This study guide follows a small designed protein, a 76-residue minibinder, against a Yippee-like protein from the fungal family Dimargaritaceae. Every structure here, and every verdict on binding, is computed from how a structure prediction model rates the interface; nothing has been measured.

Target sequence: MGMKHKVYMDPKAVYSCSHCETHFTVQSELVSKNFTGRHGAAYLFHTVANVYDGKPCERTMLTGDHIVCDLYCMGCMHIVGWKYIKAFTKTEKYKENKSILEISILNRPRK

Starting binder sequence: MKELLKELQELKEEFKDEDPFVAPILQHLINKAKRVEKESKSEEEREKGLEKVVKQKIRLLKNVKESKKRKKYYYN

The predicted pose of the binder on its target:
Amino acid sequence: MGMKHKVYMDPKAVYSCSHCETHFTVQSELVSKNFTGRHGAAYLFHTVANVYDGKPCERTMLTGDHIVCDLYCMGCMHIVGWKYIKAFTKTEKYKENKSILEISILNRPRK
Amino acid sequence: MKELLKELQELKEEFKDEDPFVAPILQHLINKAKRVEKESKSEEEREKGLEKVVKQKIRLLKNVKESKKRKKYYYN
Repeated sequence: MGMKHKVYMDPKAVYSCSHCETHFTVQSELVSKNFTGRHGAAYLFHTVANVYDGKPCERTMLTGDHIVCDLYCMGCMHIVGWKYIKAFTKTEKYKENKSILEISILNRPRK
Repeated sequence: MKELLKELQELKEEFKDEDPFVAPILQHLINKAKRVEKESKSEEEREKGLEKVVKQKIRLLKNVKESKKRKKYYYN
């Protein structure tokens, strides 16, 4: 028999980079689809992998002031979204330590 | 390619003081270039792999400059 056994896994609901297919996160990490980014609709996730965080910067957003960092895809270096580091408005604090990915740069999960 | 690795190391040193968050990303590109050299099976594969690293370097530098711009934002 083969020298290596692969565990068969159900198809993953993976969100990946549309440019280089780097895997960022899964459907179970999805918090909200009700966001807007620079290039249209965006999704908020609990955690995102395979990205580098850019420099934290203060930004004035539609919902108030935040500190965010841009997220760089490890595979291709496109900016794919941002991570909320701090929200100065109490009602927005649920975003802290969560990440936005812009739909325009995502391959969404296959069924 | 020695010239690409030298350039990446110089950029990493240049960014250490101004934008220390970029240095880890440049180190990642250095590691990719070294991996391409070590793991490529043909000269054609090596050249294509190094070309990808060059493109990623260019994109990184462009995006870092754009990310530094102060903006008021239309997104939430």

The starting design meets the target with two helices and a C-terminal tail. On helix 2, F21 lies against the target's G54, K55 and P56, while I25 sits among Y52, Y72 and M77. Nearby, H28 hydrogen-bonds to Y52, and the side chains of H28 and K32 reach the target's backbone around M74 and G75. On helix 3, Q56, R59, L60 and N63 line the target loop from G75 to I79, and S67 bonds to D70. The tail, Y73 to N76, runs past R59, R38, F35 and L62, partly through backbone hydrogen bonds.

Each variant below carries one mutation and is compared with the baseline, the best design so far. A mutation joins the baseline only if it is predicted to improve binding.

### H28Y

Q: H28, on helix 2, packs on the target's Y52, hydrogen-bonds to it, and uses its side chain to bond to the backbone of M74. Is the H28Y variant worth synthesizing if my goal is tighter binding?

A: No, it probably binds much worse, so H28 stays. The model finds no dependable placement for Y28, so its new contacts can't be read. One possible reason is size: tyrosine is bulkier than histidine and may not fit the same space.

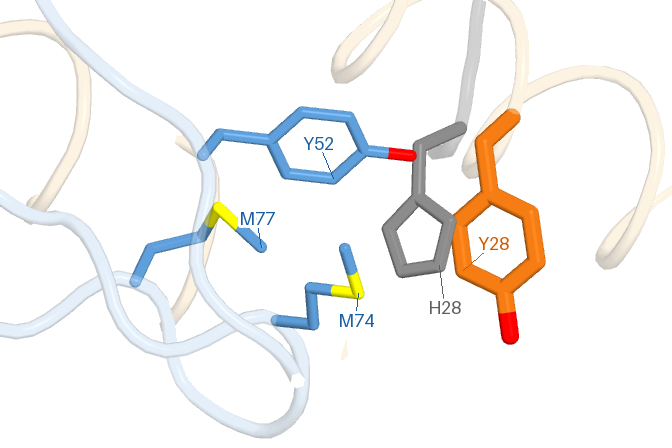
Close-up of H28Y laid onto the earlier design's pose, with the old side chain in gray, the new one in orange and the target's Y52, M74 and M77 in blue. Throughout, dashed lines are the polar contacts of just the one model drawn; the text counts only contacts that most of the models share.

### Y73N

Q: Y73, in the tail, packs on the target's R59 and hydrogen-bonds to it, and its backbone pairs with that of T60. Would ordering Y73N give me a better binder than I have now?

A: No, a much worse binder is predicted, and Y73 is kept. N73 has no reliably modelled position. Asparagine is smaller and lacks an aromatic ring, so it probably can't replace the packing on R59.

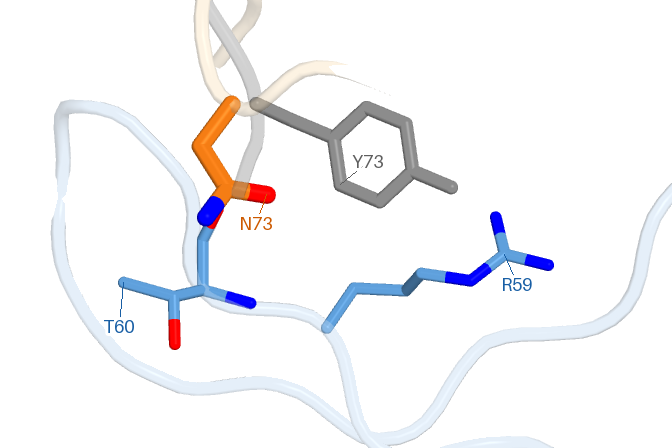
Close-up of Y73N beside the target's R59 and T60.

### N63S

Q: N63, on helix 3, packs on the target's Y72 and I79, and its side chain hydrogen-bonds to the backbone of M77. Is binding impaired by N63S?

A: Not at all; it's predicted to be enhanced, and S63 joins the baseline. S63 keeps all of those contacts. Elsewhere, though, H28 and K32 lose their bonds to the M74 backbone, and L29 loses its packing on M77. The contacts therefore don't explain the gain; they show only that a smaller polar side chain can do the same job here.

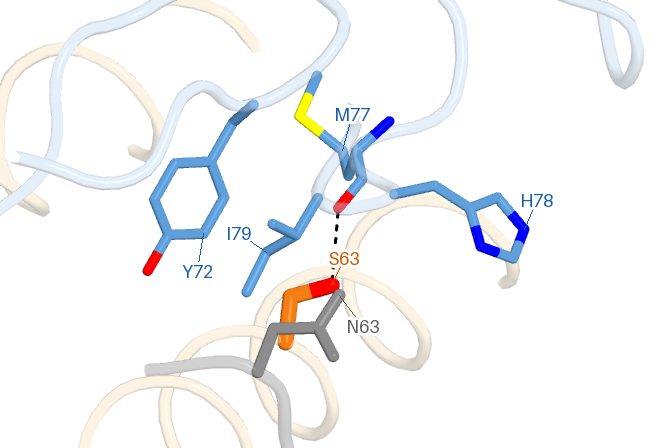
Close-up of N63S with the target's Y72, M77, H78 and I79.

### Q56M

Q: Q56, on helix 3, hydrogen-bonds through its side chain to the backbone of the target's G75. Describe how the Q56M variant binds the target compared with the baseline.

A: It is predicted to bind more tightly, and M56 is carried forward. The bond to G75 is gone, and M56 packs on M77 instead. Away from the mutation, D19 now lies against K55, and H28 regains its bond to the M74 backbone. A likely reason is that a nonpolar side chain suits the nonpolar surface of M77.

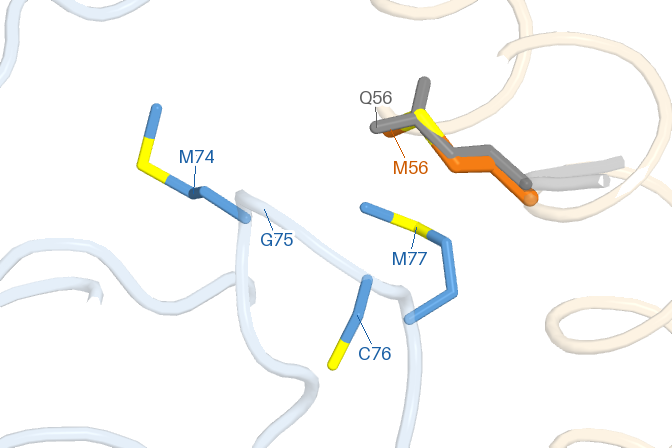
Close-up of Q56M with the target's M74, G75, C76 and M77.

### I25V

Q: I25, on helix 2, packs on three target residues: Y52, Y72 and M77. Can the I25V variant out-bind the baseline?

A: No, it is predicted to fall well short, so I25 remains. V25 still packs on Y52 and M77 but no longer on Y72. H28 also loses its hydrogen bonds to Y52 and to the M74 backbone, while Y74 gains packing on R38. Valine is one carbon shorter than isoleucine, which probably leaves this nonpolar site less well filled.

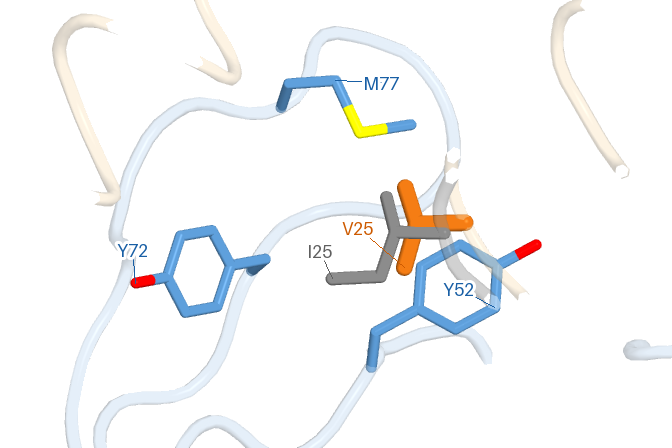
Close-up of I25V with the target's Y52, Y72 and M77.

### Y73N, on the updated baseline

Q: The baseline now carries N63S and Q56M, and in it Y73 only grazes the target's T60 and M61. How would you describe the impact of Y73N on binding?

A: Negligible, most likely, and Y73 stays. N73 makes no lasting contact with the target. The same mutation looked very costly in the starting design, where Y73 was modelled against R59. With little contact left to lose, a smaller effect is plausible, and it shows that a verdict belongs to the background in which it was obtained.

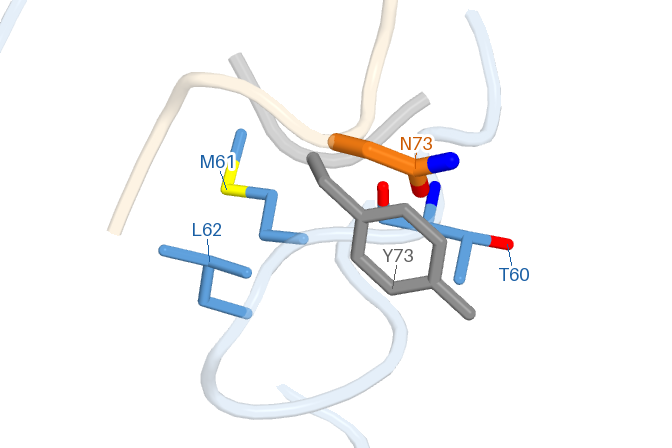
Close-up of Y73N on the updated baseline, with the target's T60, M61 and L62.

### R35L

Q: R35, on helix 2, has no lasting contact with the target. Is the R35L variant worth synthesizing if my goal is tighter binding?

A: Probably not; predicted binding looks unchanged, and R35 is retained. L35 doesn't settle against the target either. Swapping a positive charge for a nonpolar side chain probably matters little where neither one engages the partner.

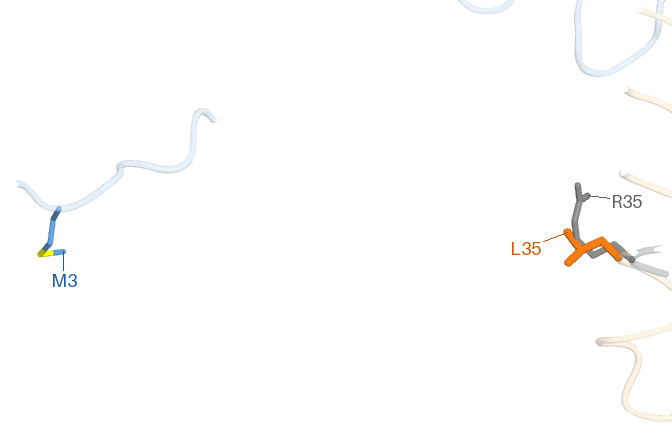
Close-up of R35L with the target's M3.

### N76Q

Q: N76, the last residue of the tail, packs on the target's F35. Its side chain hydrogen-bonds to the backbone of N34 and T36, and its own backbone bonds to K95. Would ordering N76Q give me a better binder than I have now?

A: No, an equivalent binder is expected, so N76 stays. Q76 keeps the packing on F35, the side-chain bond to the T36 backbone and the backbone bond to K95. It loses N34 but adds bonds to the T36 side chain and, through its backbone, to T63. Glutamine carries the same amide group on a longer chain, which may be why the exchange comes out even.

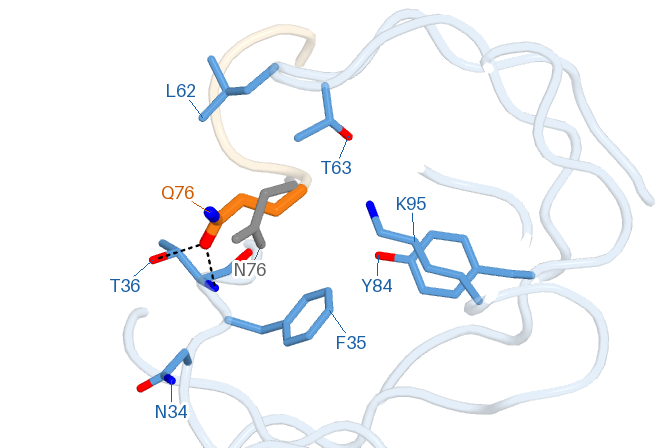
Close-up of N76Q with the target's N34, F35, T36, L62, T63, Y84 and K95.

### K72Q

Q: K72, where the tail begins, just brushes the target's T60. Is binding impaired by K72Q?

A: No, it's predicted to be preserved, though not improved, and K72 is kept. Q72 makes only a slight contact, now with R59. The positive charge of K72 seems to contribute little, in keeping with how lightly it meets the target.

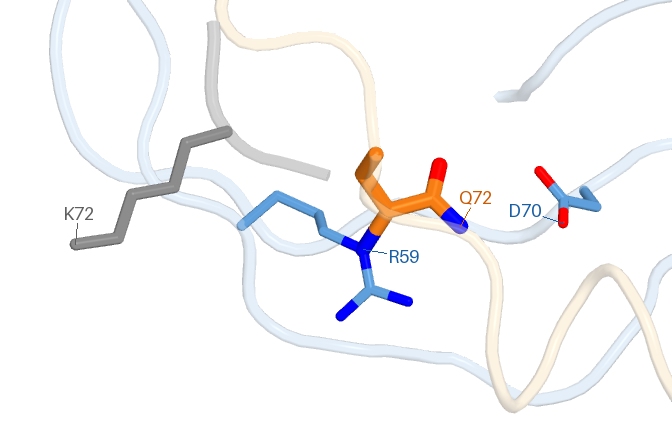
Close-up of K72Q, with the old binder laid onto the new pose, beside the target's R59 and D70.

### I25S

Q: I25 still packs on the target's Y52, Y72 and M77. Describe how the I25S variant binds the target compared with the baseline.

A: It is predicted to bind far more weakly, so I25 remains. The model gives S25 no trustworthy position. Serine is small and polar, and it probably can't supply the nonpolar packing that isoleucine offers these three residues.

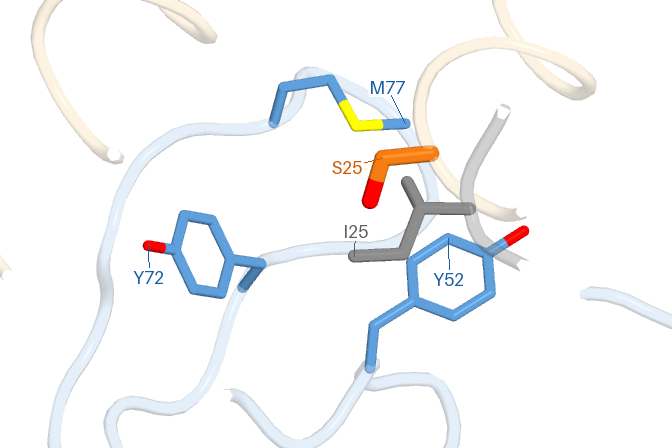
Close-up of I25S with the target's Y52, Y72 and M77.

### I25M

Q: The same I25, with the same three target neighbors, is now replaced by methionine. Can the I25M variant out-bind the baseline?

A: Yes, it is predicted to, and M25 joins the baseline. M25 keeps the packing on Y52, Y72 and M77. Around it, P24 now packs on Y52, and M56 extends its packing to G75 and C76. Methionine is nonpolar and longer than isoleucine, so it probably fills the site at least as well.

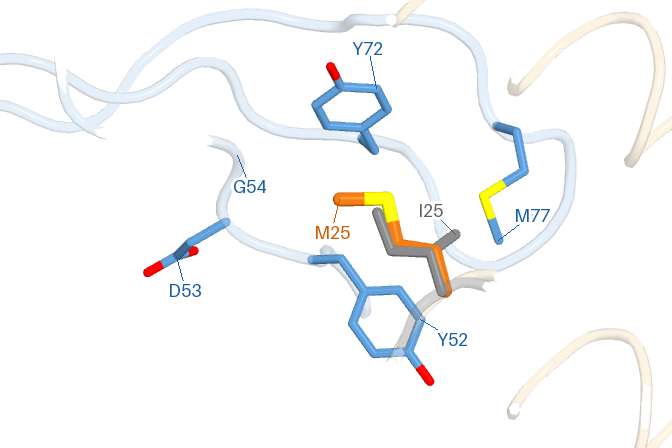
Close-up of I25M with the target's Y52, D53, G54, Y72 and M77.

### P24L

Q: P24, on helix 2, packs on the target's Y52. How would you describe the impact of P24L on binding?

A: Negligible, most likely, and P24 stays. L24 has no lasting contact. H28 loses its bonds to Y52 and the M74 backbone, and V64 its packing on Y72, while L29 gains M77 and the N76 backbone gains Y84. With losses this broad, a drop in predicted affinity would be no surprise, so the contacts don't account for the result.

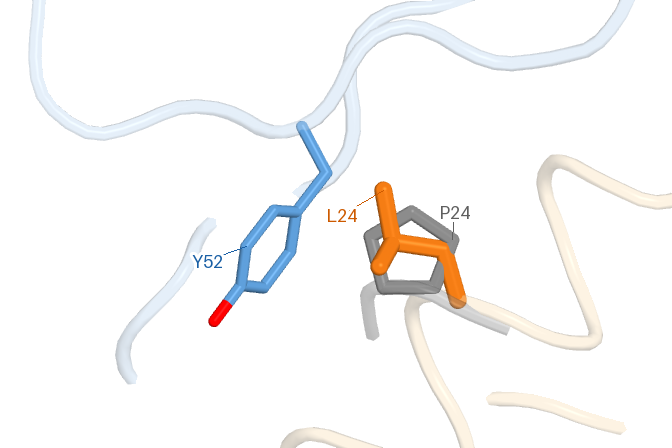
Close-up of P24L with the target's Y52.

### Y74W

Q: Y74, in the tail, packs on the target's L62. Is the Y74W variant worth synthesizing if my goal is tighter binding?

A: Probably not; predicted binding looks unchanged, and Y74 is retained. W74 touches L62 only lightly, and the N76 backbone trades its bond to T63 for one to Y84. A larger aromatic ring evidently brings no extra packing here.

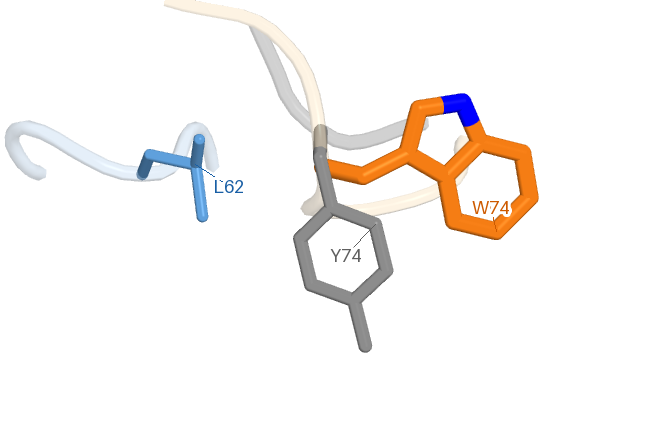
Close-up of Y74W with the target's L62.

### S63I

Q: S63, already in the baseline, packs on the target's Y72 and I79 and hydrogen-bonds through its side chain to the M77 backbone. Would ordering S63I give me a better binder than I have now?

A: No, a much worse binder is predicted, so S63 stays. I63 packs on Y72 and M77 but loses I79 and the hydrogen bond. L60 also loses its packing on Y72 and M77, and D19 its packing on K55, although R59 gains a bond to the C76 backbone. Isoleucine's side chain can't hydrogen-bond and is bulkier, which probably explains at least part of the loss.

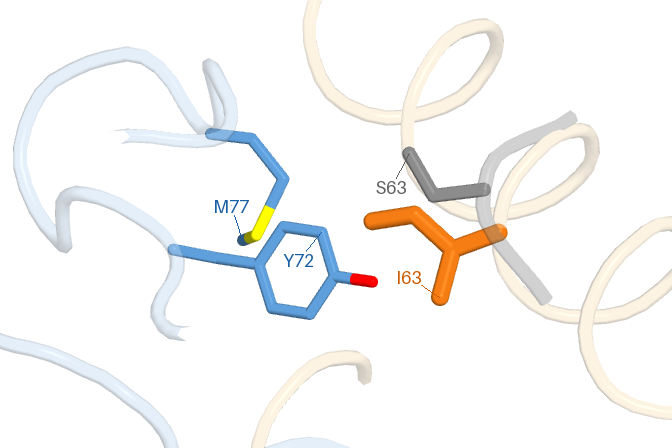
Close-up of S63I, with the old binder laid onto the new pose, beside the target's Y72 and M77.

### V64Y

Q: V64, on helix 3, packs on the target's Y72. Is binding impaired by V64Y?

A: No, it's predicted to be preserved, but there is no gain and V64 is kept. Y64 scarcely meets Y72. P24 loses Y52, M25 loses M77 and Y75 loses M61, while Y75 gains T36 and the N76 backbone gains Y84. The contacts give no clear reason for the even result.

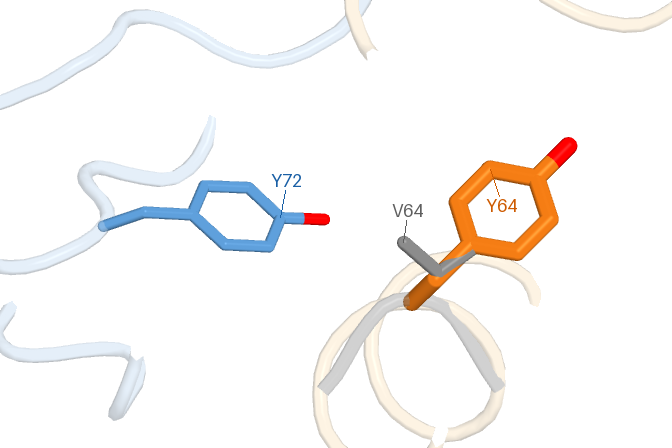
Close-up of V64Y with the target's Y72.

### Y74V

Q: Y74 packs on the target's L62, as before. Describe how the Y74V variant binds the target compared with the baseline.

A: It is predicted to bind just as the baseline does, so Y74 remains. V74 still packs on L62. Both side chains can offer L62 a nonpolar surface, so the aromatic ring is probably not essential.

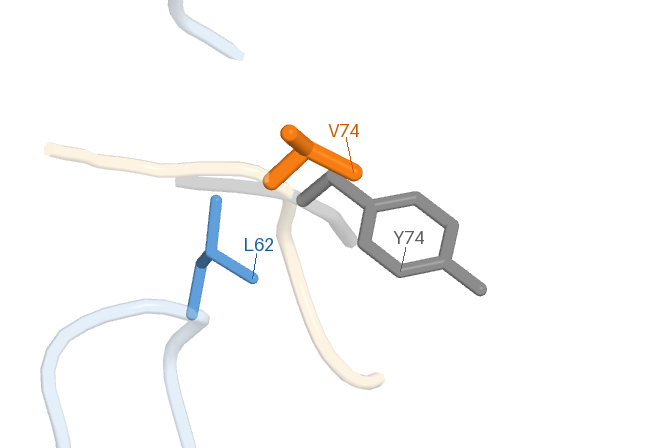
Close-up of Y74V with the target's L62.

### Y75D

Q: Y75, in the tail, packs on the target's G37, R38, M61 and W82, and its backbone pairs with that of L62. Can the Y75D variant out-bind the baseline?

A: No, the prediction is a tie, and Y75 stays. The tail rearranges: D75 pairs with the backbone of T36, packs on M61 and T63, hydrogen-bonds to T63 and Y84, and forms a salt bridge with K95. N76 loses its bonds to T36 and T63, while R70 and Y73 pick up new packing. The attraction between aspartate and lysine probably helps offset the lost aromatic packing.

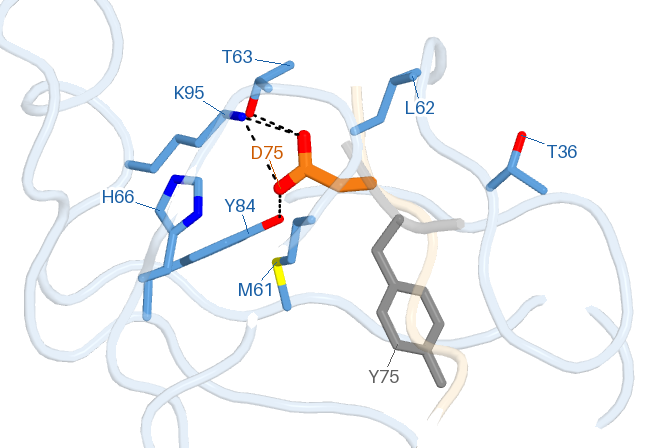
Close-up of Y75D with the target's T36, M61, L62, T63, H66, Y84 and K95.

### Y75M

Q: Y75 again starts from G37, R38, M61 and W82, with its backbone paired to L62. How would you describe the impact of Y75M on binding?

A: Negligible, most likely, and Y75 is retained. M75 keeps G37, R38, W82 and the backbone pairing but gives up M61. The N76 backbone gains a bond to Y84. A flexible nonpolar side chain apparently covers most of the same surface.

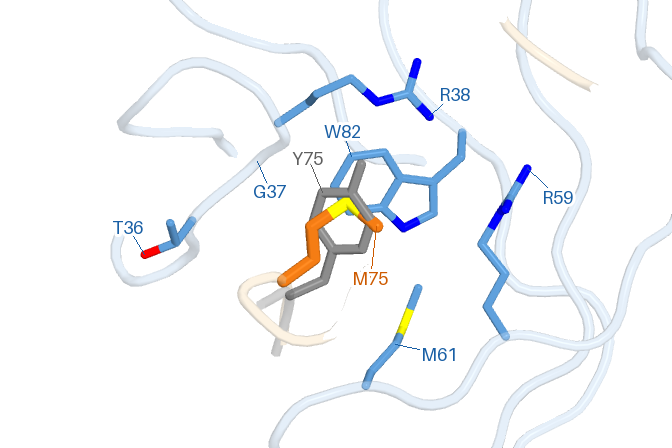
Close-up of Y75M with the target's T36, G37, R38, R59, M61 and W82.

### Y75H

Q: Histidine now takes the place of Y75, which has the same target neighbors as before. Is the Y75H variant worth synthesizing if my goal is tighter binding?

A: Probably not; predicted binding looks unchanged, and Y75 stays in the baseline. H75 packs on G37 and W82 and keeps the backbone pairing with L62, but loses R38 and M61. The N76 backbone again gains Y84. The smaller aromatic ring probably reaches less of the surface, with the retained pairing helping to hold the tail in place.

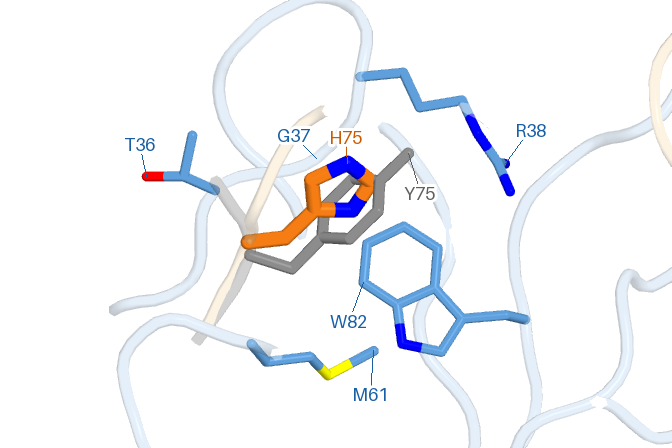
Close-up of Y75H with the target's T36, G37, R38, M61 and W82.

### The best design

The overall best is the starting design with N63S, Q56M and I25M. It is predicted to bind far better than the start.

Final binder sequence: MKELLKELQELKEEFKDEDPFVAPMLQHLINKAKRVEKESKSEEEREKGLEKVVKMKIRLLKSVKESKKRKKYYYN

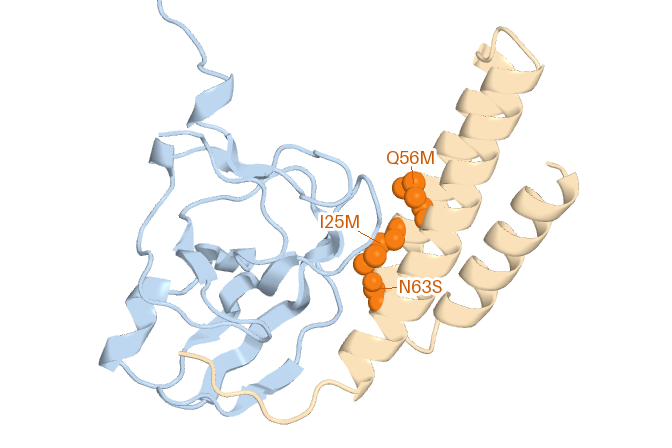
The whole final complex, with the target in pale blue, the binder in pale orange and the side chains that differ from the start as orange spheres.

### What this target wants from a binder

The predictions favor a nonpolar core on the two helices, set against the target's Y52, Y72 and M77. Position 25 is the most closely tested: it wants a long nonpolar side chain, with methionine ahead of isoleucine, while the shorter valine and the polar serine are both predicted to cost a great deal. Position 56, beside G75, C76 and M77, also favors methionine over glutamine, though no other residue is tried there.

Position 63 favors a small polar side chain that can bond to the M77 backbone. Serine does better than asparagine, for reasons the contacts leave open, and bulky, nonpolar isoleucine is best avoided. Histidine at 28 is worth keeping near Y52 and M74, since tyrosine is predicted to fare far worse, but that rests on a single substitution.

The tail is more forgiving. Positions 74, 75 and 76 accept every substitution tried without predicted gain or loss, even when their contacts shift. Position 73 calls for caution, because Y73N looks harmful in the starting design and neutral after N63S and Q56M, and the contacts can't say which of those two changes matters. Changes at 24, 35, 64 and 72 also look neutral. For tighter predicted binding, the helix positions facing Y52, Y72 and M77 are the ones that count most.